Engineer: The target is DUF4188 domain-containing protein, from Actinomycetes.
Target sequence: MADPQAVNMYRLTVAGPPGTRPEKGAVSGRHAADTDGDVTLFLIGLRLNRWRSIGAGLRVVRAMLRLLAGLHDDHESGYRGHRILFGPSPREVMVLQYWDGEDRLRAFATDPGHEHREAWRMFEQMARSGQGVGLWHEIYRVPPGGASSFYRDTPPIGLAAVAGLAPKPRGRRIRAHT
Starting binder sequence: MSKEFYERVMEFLELYAEGLEEAKKNGDGISKEEFSKYVAEFLMLIFGIKDPKLRKEVRKLVKEVLEKR

This is the structural model for those sequences.
């Protein structure tokens, strides 16, 4: 097998922009994400409403991971990274994705490519057939100036994982000659 | 299997052990053998486990953990 482990699974839980690797260790001191917005958030999740449907749920997760792997290799899609969240219920998994714009996300979602149509068809079939797998998603447009963030002694997480960290010193008073 | 990896796998499995108990109580009808098979596949998918020897070890571990329930 040419790349069985790295292609399928490396990017399951956290990824930044294509061609990058997120920092893994805590970064000392106070920081903010190196952006104040102009990003689109895409939240997509699955809930197993019946444990008997865990096989169907596995197929959905596999399809999601395949799409994410393709996105990580695509420098032109507008995808900027993701984070997979498990829990708090054992029935639930969610992916938080960051995009350069809602138009870029929508272009990806409506891509006539084979894998996109098959994955979307599977999601719709699961929702209609009542197979015990619930699906949901939310899209949020964050305008410039619309994001505020703070990080202390953490790795770059969430928005910082896609935009990087910038130092965020404590506020300072305006001096008379400044 | 390293100690750190074993601990991460066990933390993940505790989440699904709770799911098995809930399935028994709610009458979902899934056997513990079938449930553990799918949990093992899900775990190997999430952790990116491709090595056949390690996959066999993970399947055995998942089965052992869930059969104690």
């Amino acid at each position: 097998m040419a790349d069985p482990q790295a292609v399928n699974m490396y990017r399951l839980t956290v990824a930044g922009p294509p061609g990058t690797r997120p920092e893994k260790g805590a970064v000392s001191g106070r920081h903010a994400a190196d952006t104040d917005g102009d990003v689109t958030l895409f939240l997509i999740g699955l809930r197993l409403n019946r444990w008997r449907s865990i096989g169907a749920g596995l197929r959905v997760v596999r399809a999601m991971l395949r799409l994410l792997a393709g996105l990580h290799d695509d420098h032109e899609s507008g995808y900027r990274g993701h984070r997979i969240l498990f829990g708090p219920s054992p029935r639930e998994v969610m992916v938080l994705q960051y995009w350069d714009g809602e138009d870029r996300l929508r272009a990806f979602a409506t891509d006539p490519g084979h894998e996109h149509r098959e994955a979307w068809r599977m999601f719709e079939q699961m929702a209609r057939s009542g197979q015990g797998v619930g699906l949901w998603h939310e899209i949020y447009r964050v305008p410039p100036g619309g994001a505020s963030s703070f990080y202390r002694d953490t790795p770059p997480i969430g928005l910082a994982a896609v935009a990087g960290l910038a130092p965020k010193p404590r506020g300072r008073r305006i001096r008379a000659h400044t | 299997m390293s100690k750190e990896f074993y601990e991460r796998v066990m933390e993940f499995l505790e989440l699904y052990a709770e799911g098995l108990e809930e399935a028994k109580k709610n009458g979902d009808g899934i056997s513990k053998e079938e449930f553990s098979k799918y949990v093992a596949e899900f775990l190997m998918l999430i952790f990116g486990i491709k090595d056949p020897k390690l996959r066999k070890e993970v399947r055995k571990l998942v089965k052992e953990v869930l059969e104690k329930r």
The structures and the binding verdicts we discuss are all computed predictions, not measurements.

Engineer: The first step pairs L15A with I30Y. In the baseline, binder Leu15, on helix 1, rests against target Pro90, and binder Ile30, in the loop after that helix, covers target Trp51 and Arg52. If these swaps were the only difference from the baseline, would binding remain the same?

Analyst: No, predicted binding would decrease, so the baseline stays as it is. The model no longer settles on a clear placement for either new side chain. Alanine offers Pro90 less surface than leucine, which may contribute, but the two swaps can't be separated.

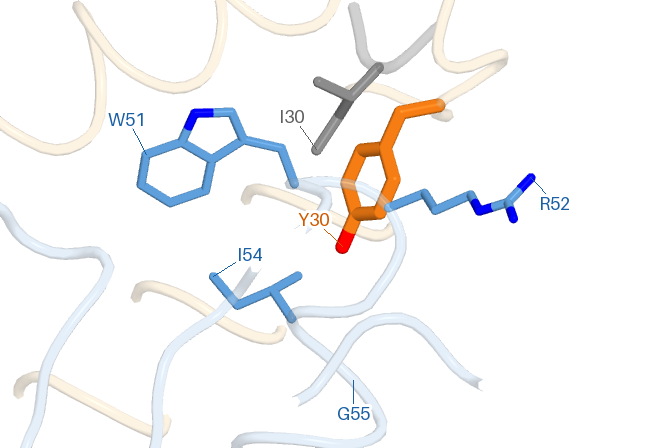
Close-up of I30Y, with the old side chain in gray, the new one in orange and target residues Trp51, Arg52, Ile54 and Gly55 in blue. These views use one predicted model apiece and draw its polar contacts as dashes; only those that persist from model to model count as bonds in the text.

Engineer: The next step tries L15R and D28I. Leu15 is still the residue on Pro90. Binder Asp28, in the loop, lies against Trp51 and its side chain hydrogen-bonds to that residue's backbone. Do these swaps reduce how well the binder holds onto the target?

Analyst: Yes, the hold is predicted to be reduced, and the baseline is unchanged. No reliable position emerges for Arg15 or Ile28. Isoleucine has no polar group to replace aspartate's hydrogen bond, a plausible part of the loss, though L15R may share the blame.

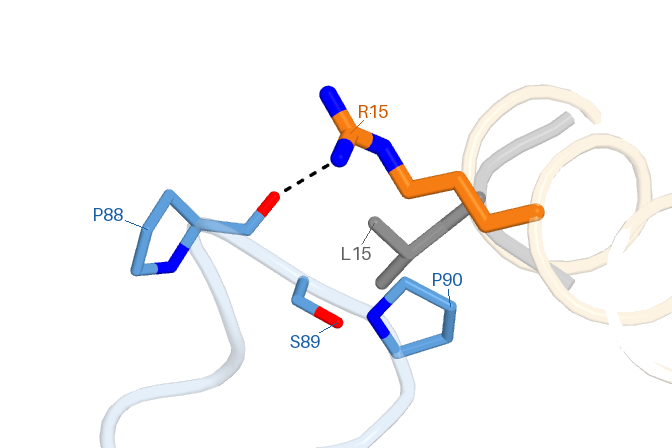
Close-up of L15R beside target residues Pro88, Ser89 and Pro90.

Engineer: Now helix 2, with F35W and F42V together. Binder Phe35 sits against Trp51, while binder Phe42 reaches target Leu58, Val61 and Phe86. What is the net effect on binding when the baseline is altered this way?

Analyst: A large net loss in predicted binding, so neither swap is kept. The binding pose becomes too uncertain to read new contacts from. Valine is much smaller than phenylalanine and probably fills less of the space between Leu58, Val61 and Phe86. How much F35W adds to the damage is unknown.

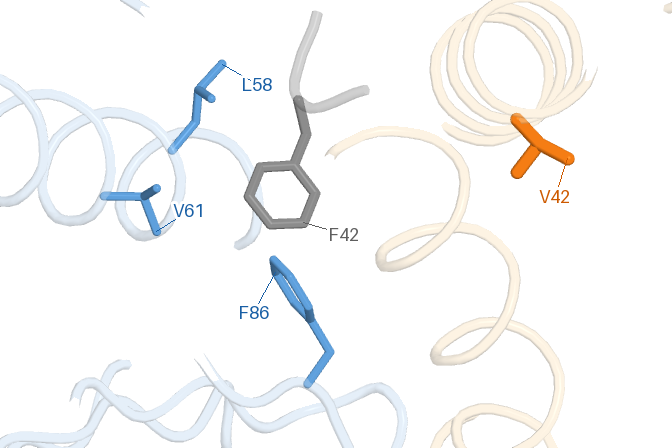
Close-up of F42V, laid onto the earlier design's pose, with target residues Leu58, Val61 and Phe86.

Engineer: The next step is a single swap, E22L. Binder Glu22, on helix 1, forms a salt bridge with target Arg91. If E22L were the only difference from the baseline, would binding remain the same?

Analyst: No, it would be expected to decrease, and Glu22 stays. Leu22 has no dependable position in the model. Leucine carries no charge, so it can't pair with Arg91, which is the likely reason.

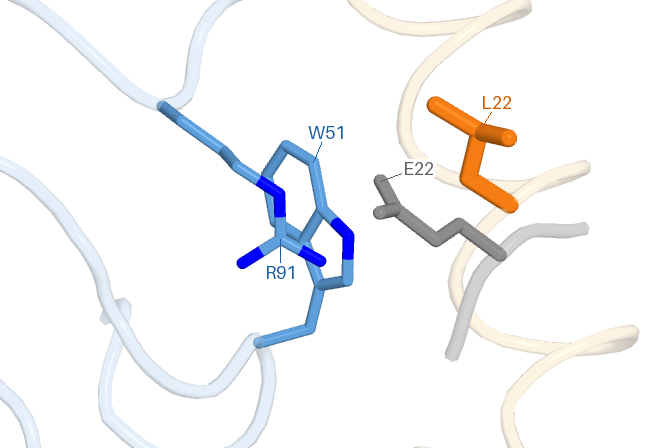
Close-up of E22L with target residues Trp51 and Arg91.

Engineer: What about L15E with A23D? Leu15 meets Pro90, and binder Ala23, further along helix 1, lies against Trp51. Do these swaps reduce how well the binder holds on?

Analyst: Yes, the modelled hold is reduced, and the baseline carries on without them. Neither acidic side chain is placed with any certainty. Both swaps put a negative charge where an uncharged side chain met a largely nonpolar surface, which may be costly, but the step doesn't show which one matters more.

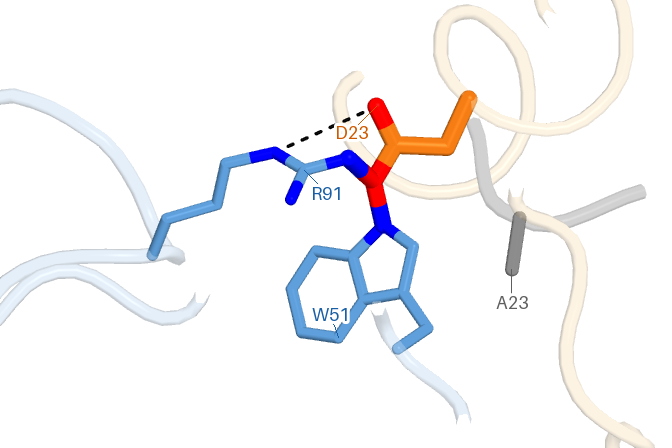
Close-up of A23D with target residues Trp51 and Arg91.

Engineer: This step combines L45F and K50Y. Binder Leu45, on helix 2, touches target Val61, Arg62 and Leu65. Binder Lys50, in the loop beyond, has no steady contact with the target. What is the net effect on binding?

Analyst: A net loss in predicted binding, so the baseline keeps Leu45 and Lys50. The model gives no trustworthy contacts for Phe45 or Tyr50, so they don't explain the result, and the pair leaves open which swap is responsible.

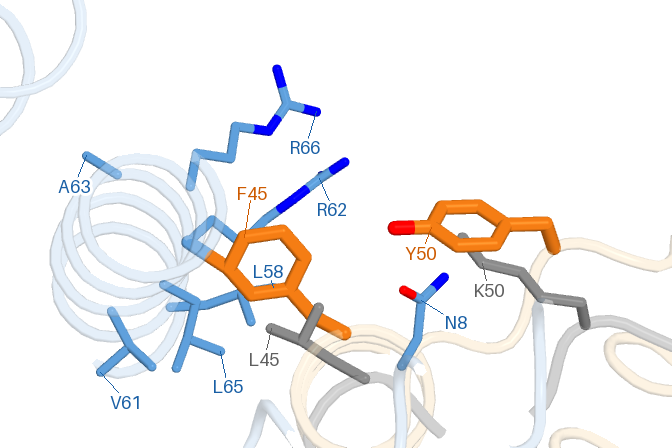
Close-up of L45F and K50Y with target residues Asn8, Leu58, Val61, Arg62, Ala63, Leu65 and Arg66.

Engineer: Next come V39F and I46F, both on helix 2. Binder Val39 only grazes target Ile54, and binder Ile46 lies against Phe86. If these were the only differences from the baseline, would binding remain the same?

Analyst: No, predicted binding would decrease, and both swaps are dropped. The new phenylalanines can't be located reliably. Two larger side chains may be hard to fit along this helix, though that is only an inference, and neither was tested alone.

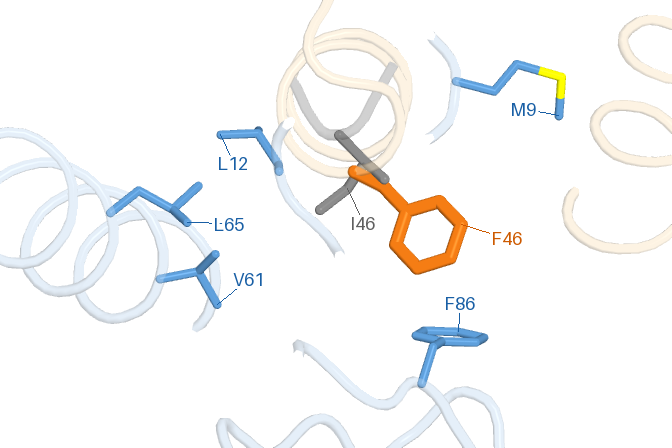
Close-up of I46F with target residues Met9, Leu12, Val61, Leu65 and Phe86.

Engineer: L45F returns, this time by itself. Leu45 still touches Val61, Arg62 and Leu65. Does L45F reduce how well the binder holds onto the target?

Analyst: No, the hold is predicted to be about the same, and the baseline keeps Leu45. Phe45 touches Arg62, Leu65 and Arg66. Binder Phe35 gains Ile54, while binder Tyr16 loses Trp51. Both side chains are bulky and nonpolar, so this spot probably accepts either. That makes K50Y the likelier source of the earlier loss, unless the two swaps clash only as a pair.

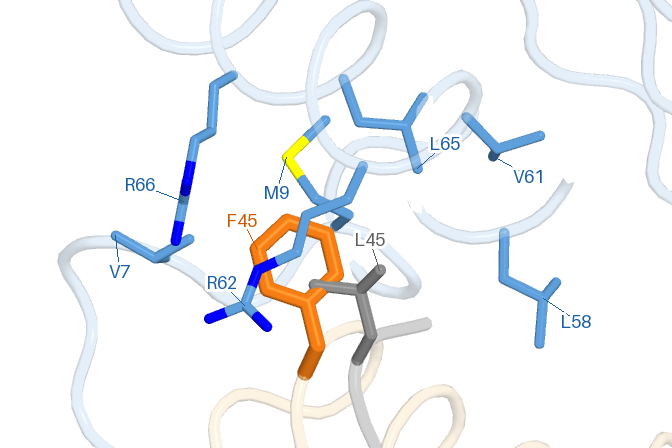
Close-up of L45F with target residues Val7, Met9, Leu58, Val61, Arg62, Leu65 and Arg66.

Engineer: Position 15 again, now with L15F alone. Leu15 has Pro90 as its one contact. What is the net effect on binding when the baseline is altered to give this variant?

Analyst: A large net gain in predicted binding, so L15F joins the baseline. Phe15 reaches across target Phe86, Gly87, Pro88, Ser89 and Pro90, although Tyr16 loses Trp51. The bigger aromatic ring likely covers more of this loop than leucine can.

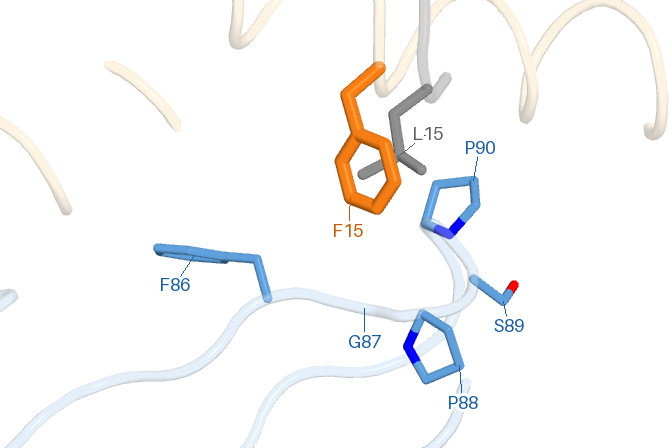
Close-up of L15F with target residues Phe86, Gly87, Pro88, Ser89 and Pro90.

Engineer: On that new baseline, the step is F47E with E57L. Binder Phe47, on helix 2, and binder Glu57, on helix 3, have no steady target contact. If these swaps were the only difference, would binding remain the same?

Analyst: No, it would be expected to decrease, and the baseline is unchanged. Glu47 makes slight contact with target Asn8, Leu57 makes none, and Phe15 loses Gly87. Those changes hardly account for the result. Phe47 may matter more within the binder itself, but the contacts can't confirm it.

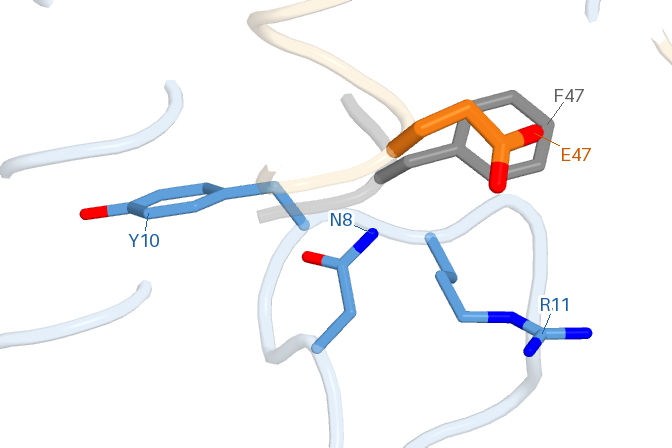
Close-up of F47E with target residues Asn8, Tyr10 and Arg11.

Engineer: Next, F5L and G29E. Binder Phe5, near the start of helix 1, lightly meets target Val7, and binder Gly29, in the loop, lightly meets Arg52. Do these swaps reduce how well the binder holds on?

Analyst: No, the hold is predicted to become firmer, and both swaps enter the baseline. Leu5 now rests on target Gln5, and Glu29 still just reaches Arg52. Binder Phe12 gains Phe86, while Phe15 loses it and Phe42 loses Val61. A negative charge near Arg52 could help, but the contacts are mixed and the credit can't be divided.

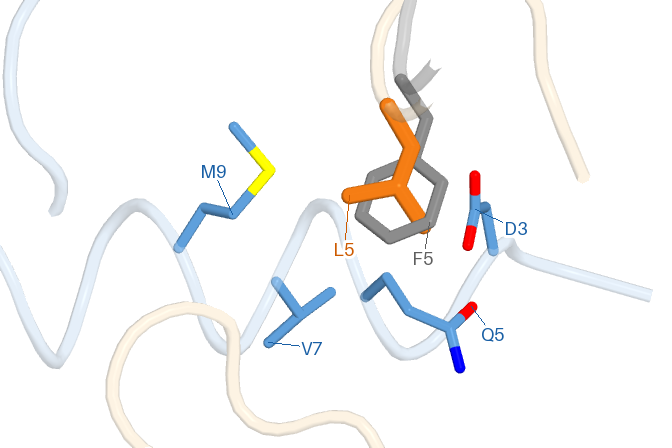
Close-up of F5L with target residues Asp3, Gln5, Val7 and Met9.

Engineer: The next swap is G19A alone. Binder Gly19, on helix 1, hydrogen-bonds through its backbone to Trp51. What is the net effect on binding?

Analyst: A large net loss in predicted binding, so Gly19 stays. Ala19 lies against Trp51 and Pro90, but the backbone hydrogen bond is gone, as is one from Glu22 to Trp51. Even one added methyl group is probably too much bulk here.

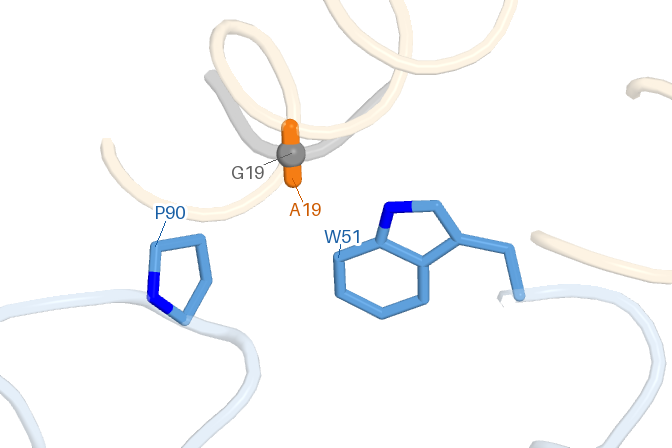
Close-up of G19A with target residues Trp51 and Pro90.

Engineer: Now A23G with V62A. Ala23 lies against Trp51, and binder Val62, on helix 3, has no steady target contact. If these were the only differences from the baseline, would binding remain the same?

Analyst: No, predicted binding would increase, and both swaps are carried forward. Gly23 only brushes Trp51 and Arg91, and Ala62 stays clear of the target. Binder Tyr38 gains Leu58 and Phe42 regains Val61, while Glu22 again loses its hydrogen bond to Trp51. The smaller residue at 23 may let the helix sit more comfortably, but V62A could also contribute.

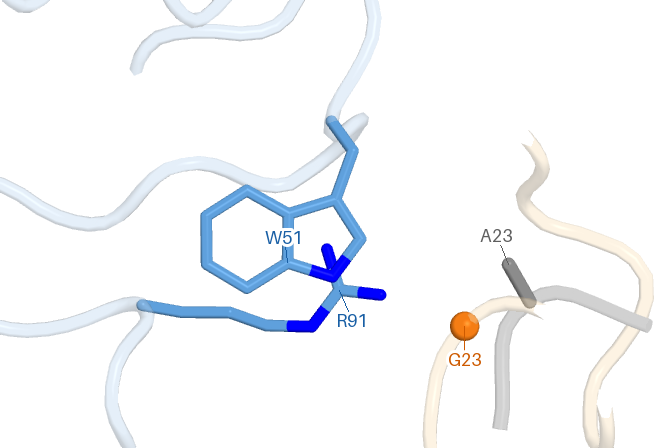
Close-up of A23G with target residues Trp51 and Arg91.

Engineer: Next, F12N and Y16Q on helix 1. Phe12 lies against Phe86, and Tyr16 against Trp51 and Pro90. Do these swaps reduce how well the binder holds onto the target?

Analyst: Yes, the hold is predicted to be reduced, and the baseline keeps both aromatics. The binder shifts in its pose. Asn12 makes only faint contact with target Thr20 and Phe86, and Gln16 with Pro90. Smaller polar side chains likely make poor substitutes for aromatic rings here, though the two losses can't be told apart.

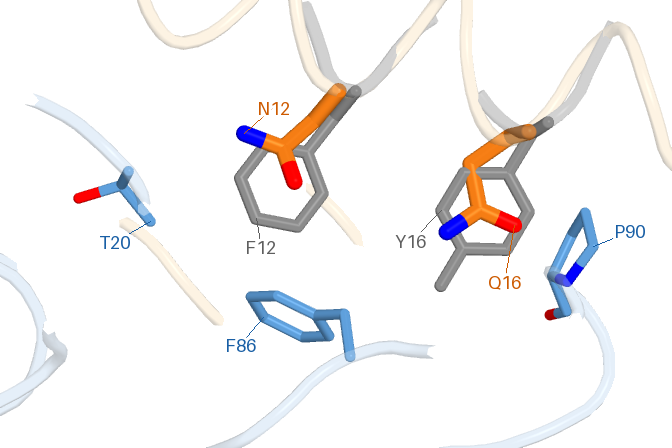
Close-up of F12N and Y16Q, with the old binder laid onto the new pose, and target residues Thr20, Phe86 and Pro90.

Engineer: This step is F15S with E18R. Phe15 covers Gly87, Pro88, Ser89 and Pro90, while binder Glu18, also on helix 1, has no steady target contact. What is the net effect on binding?

Analyst: No clear net effect is predicted, and the baseline stays as it is. Ser15 makes only slight contact with Pro88 and Pro90, and Arg18 makes none. Tyr16 gains a side-chain hydrogen bond to the backbone of Pro90, which may offset some of the lost contact.

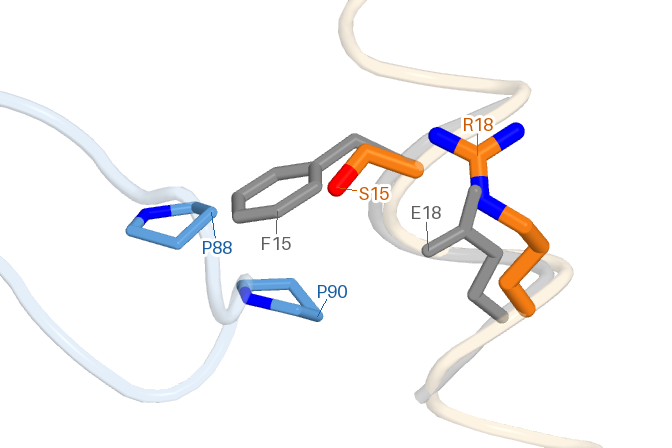
Close-up of F15S and E18R, with the old binder laid onto the new pose, and target residues Pro88 and Pro90.

Engineer: Which design stands as the overall best?

Analyst: The baseline after A23G and V62A, which also carries L15F, F5L and G29E. Its predicted binding is far better than the starting design's.
Final binder sequence: MSKELYERVMEFLEFYAEGLEEGKKNGDEISKEEFSKYVAEFLMLIFGIKDPKLRKEVRKLAKEVLEKR

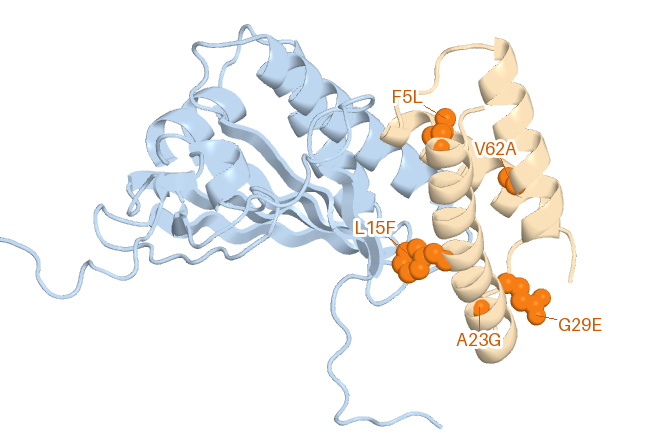
The whole final complex, with the target in pale blue, the binder in pale orange and the side chains that differ from the start as orange spheres.

Engineer: What does this target want from a binder?

Analyst: The predictions favor two helices and their connecting loop, set against Trp51, the helix from Ile54 to Leu65, and the stretch from Phe86 to Arg91.

On helix 1, position 15 favors a large aromatic: L15F alone brings a large gain, while alanine, arginine and glutamate each appear in losing pairs. Serine holds level in the later design, alongside E18R, so phenylalanine may not be essential there. Aromatics at 12 and 16 look worth keeping. Position 19 wants glycine, and 22 wants a negative charge for Arg91. At 23, small and uncharged looks safest, with glycine favored over alanine only as part of a pair.

In the loop, Asp28 and Ile30 both engage Trp51, and replacing either coincides with a loss, though never in isolation. On helix 2, nonpolar bulk suits 35, 42, 45 and 46. Position 45 accepts leucine or phenylalanine, while shrinking 42 or enlarging 46 is risky on paired evidence. Tyr38 and Glu41 also make contacts, but no swap tests them.

What to avoid, then, is bulk at 19, lost charge at 22, and polar replacements for the aromatics at 12 and 16. Residues away from the target deserve care too, since F47E with E57L lowers predicted binding without a clear cause at the interface.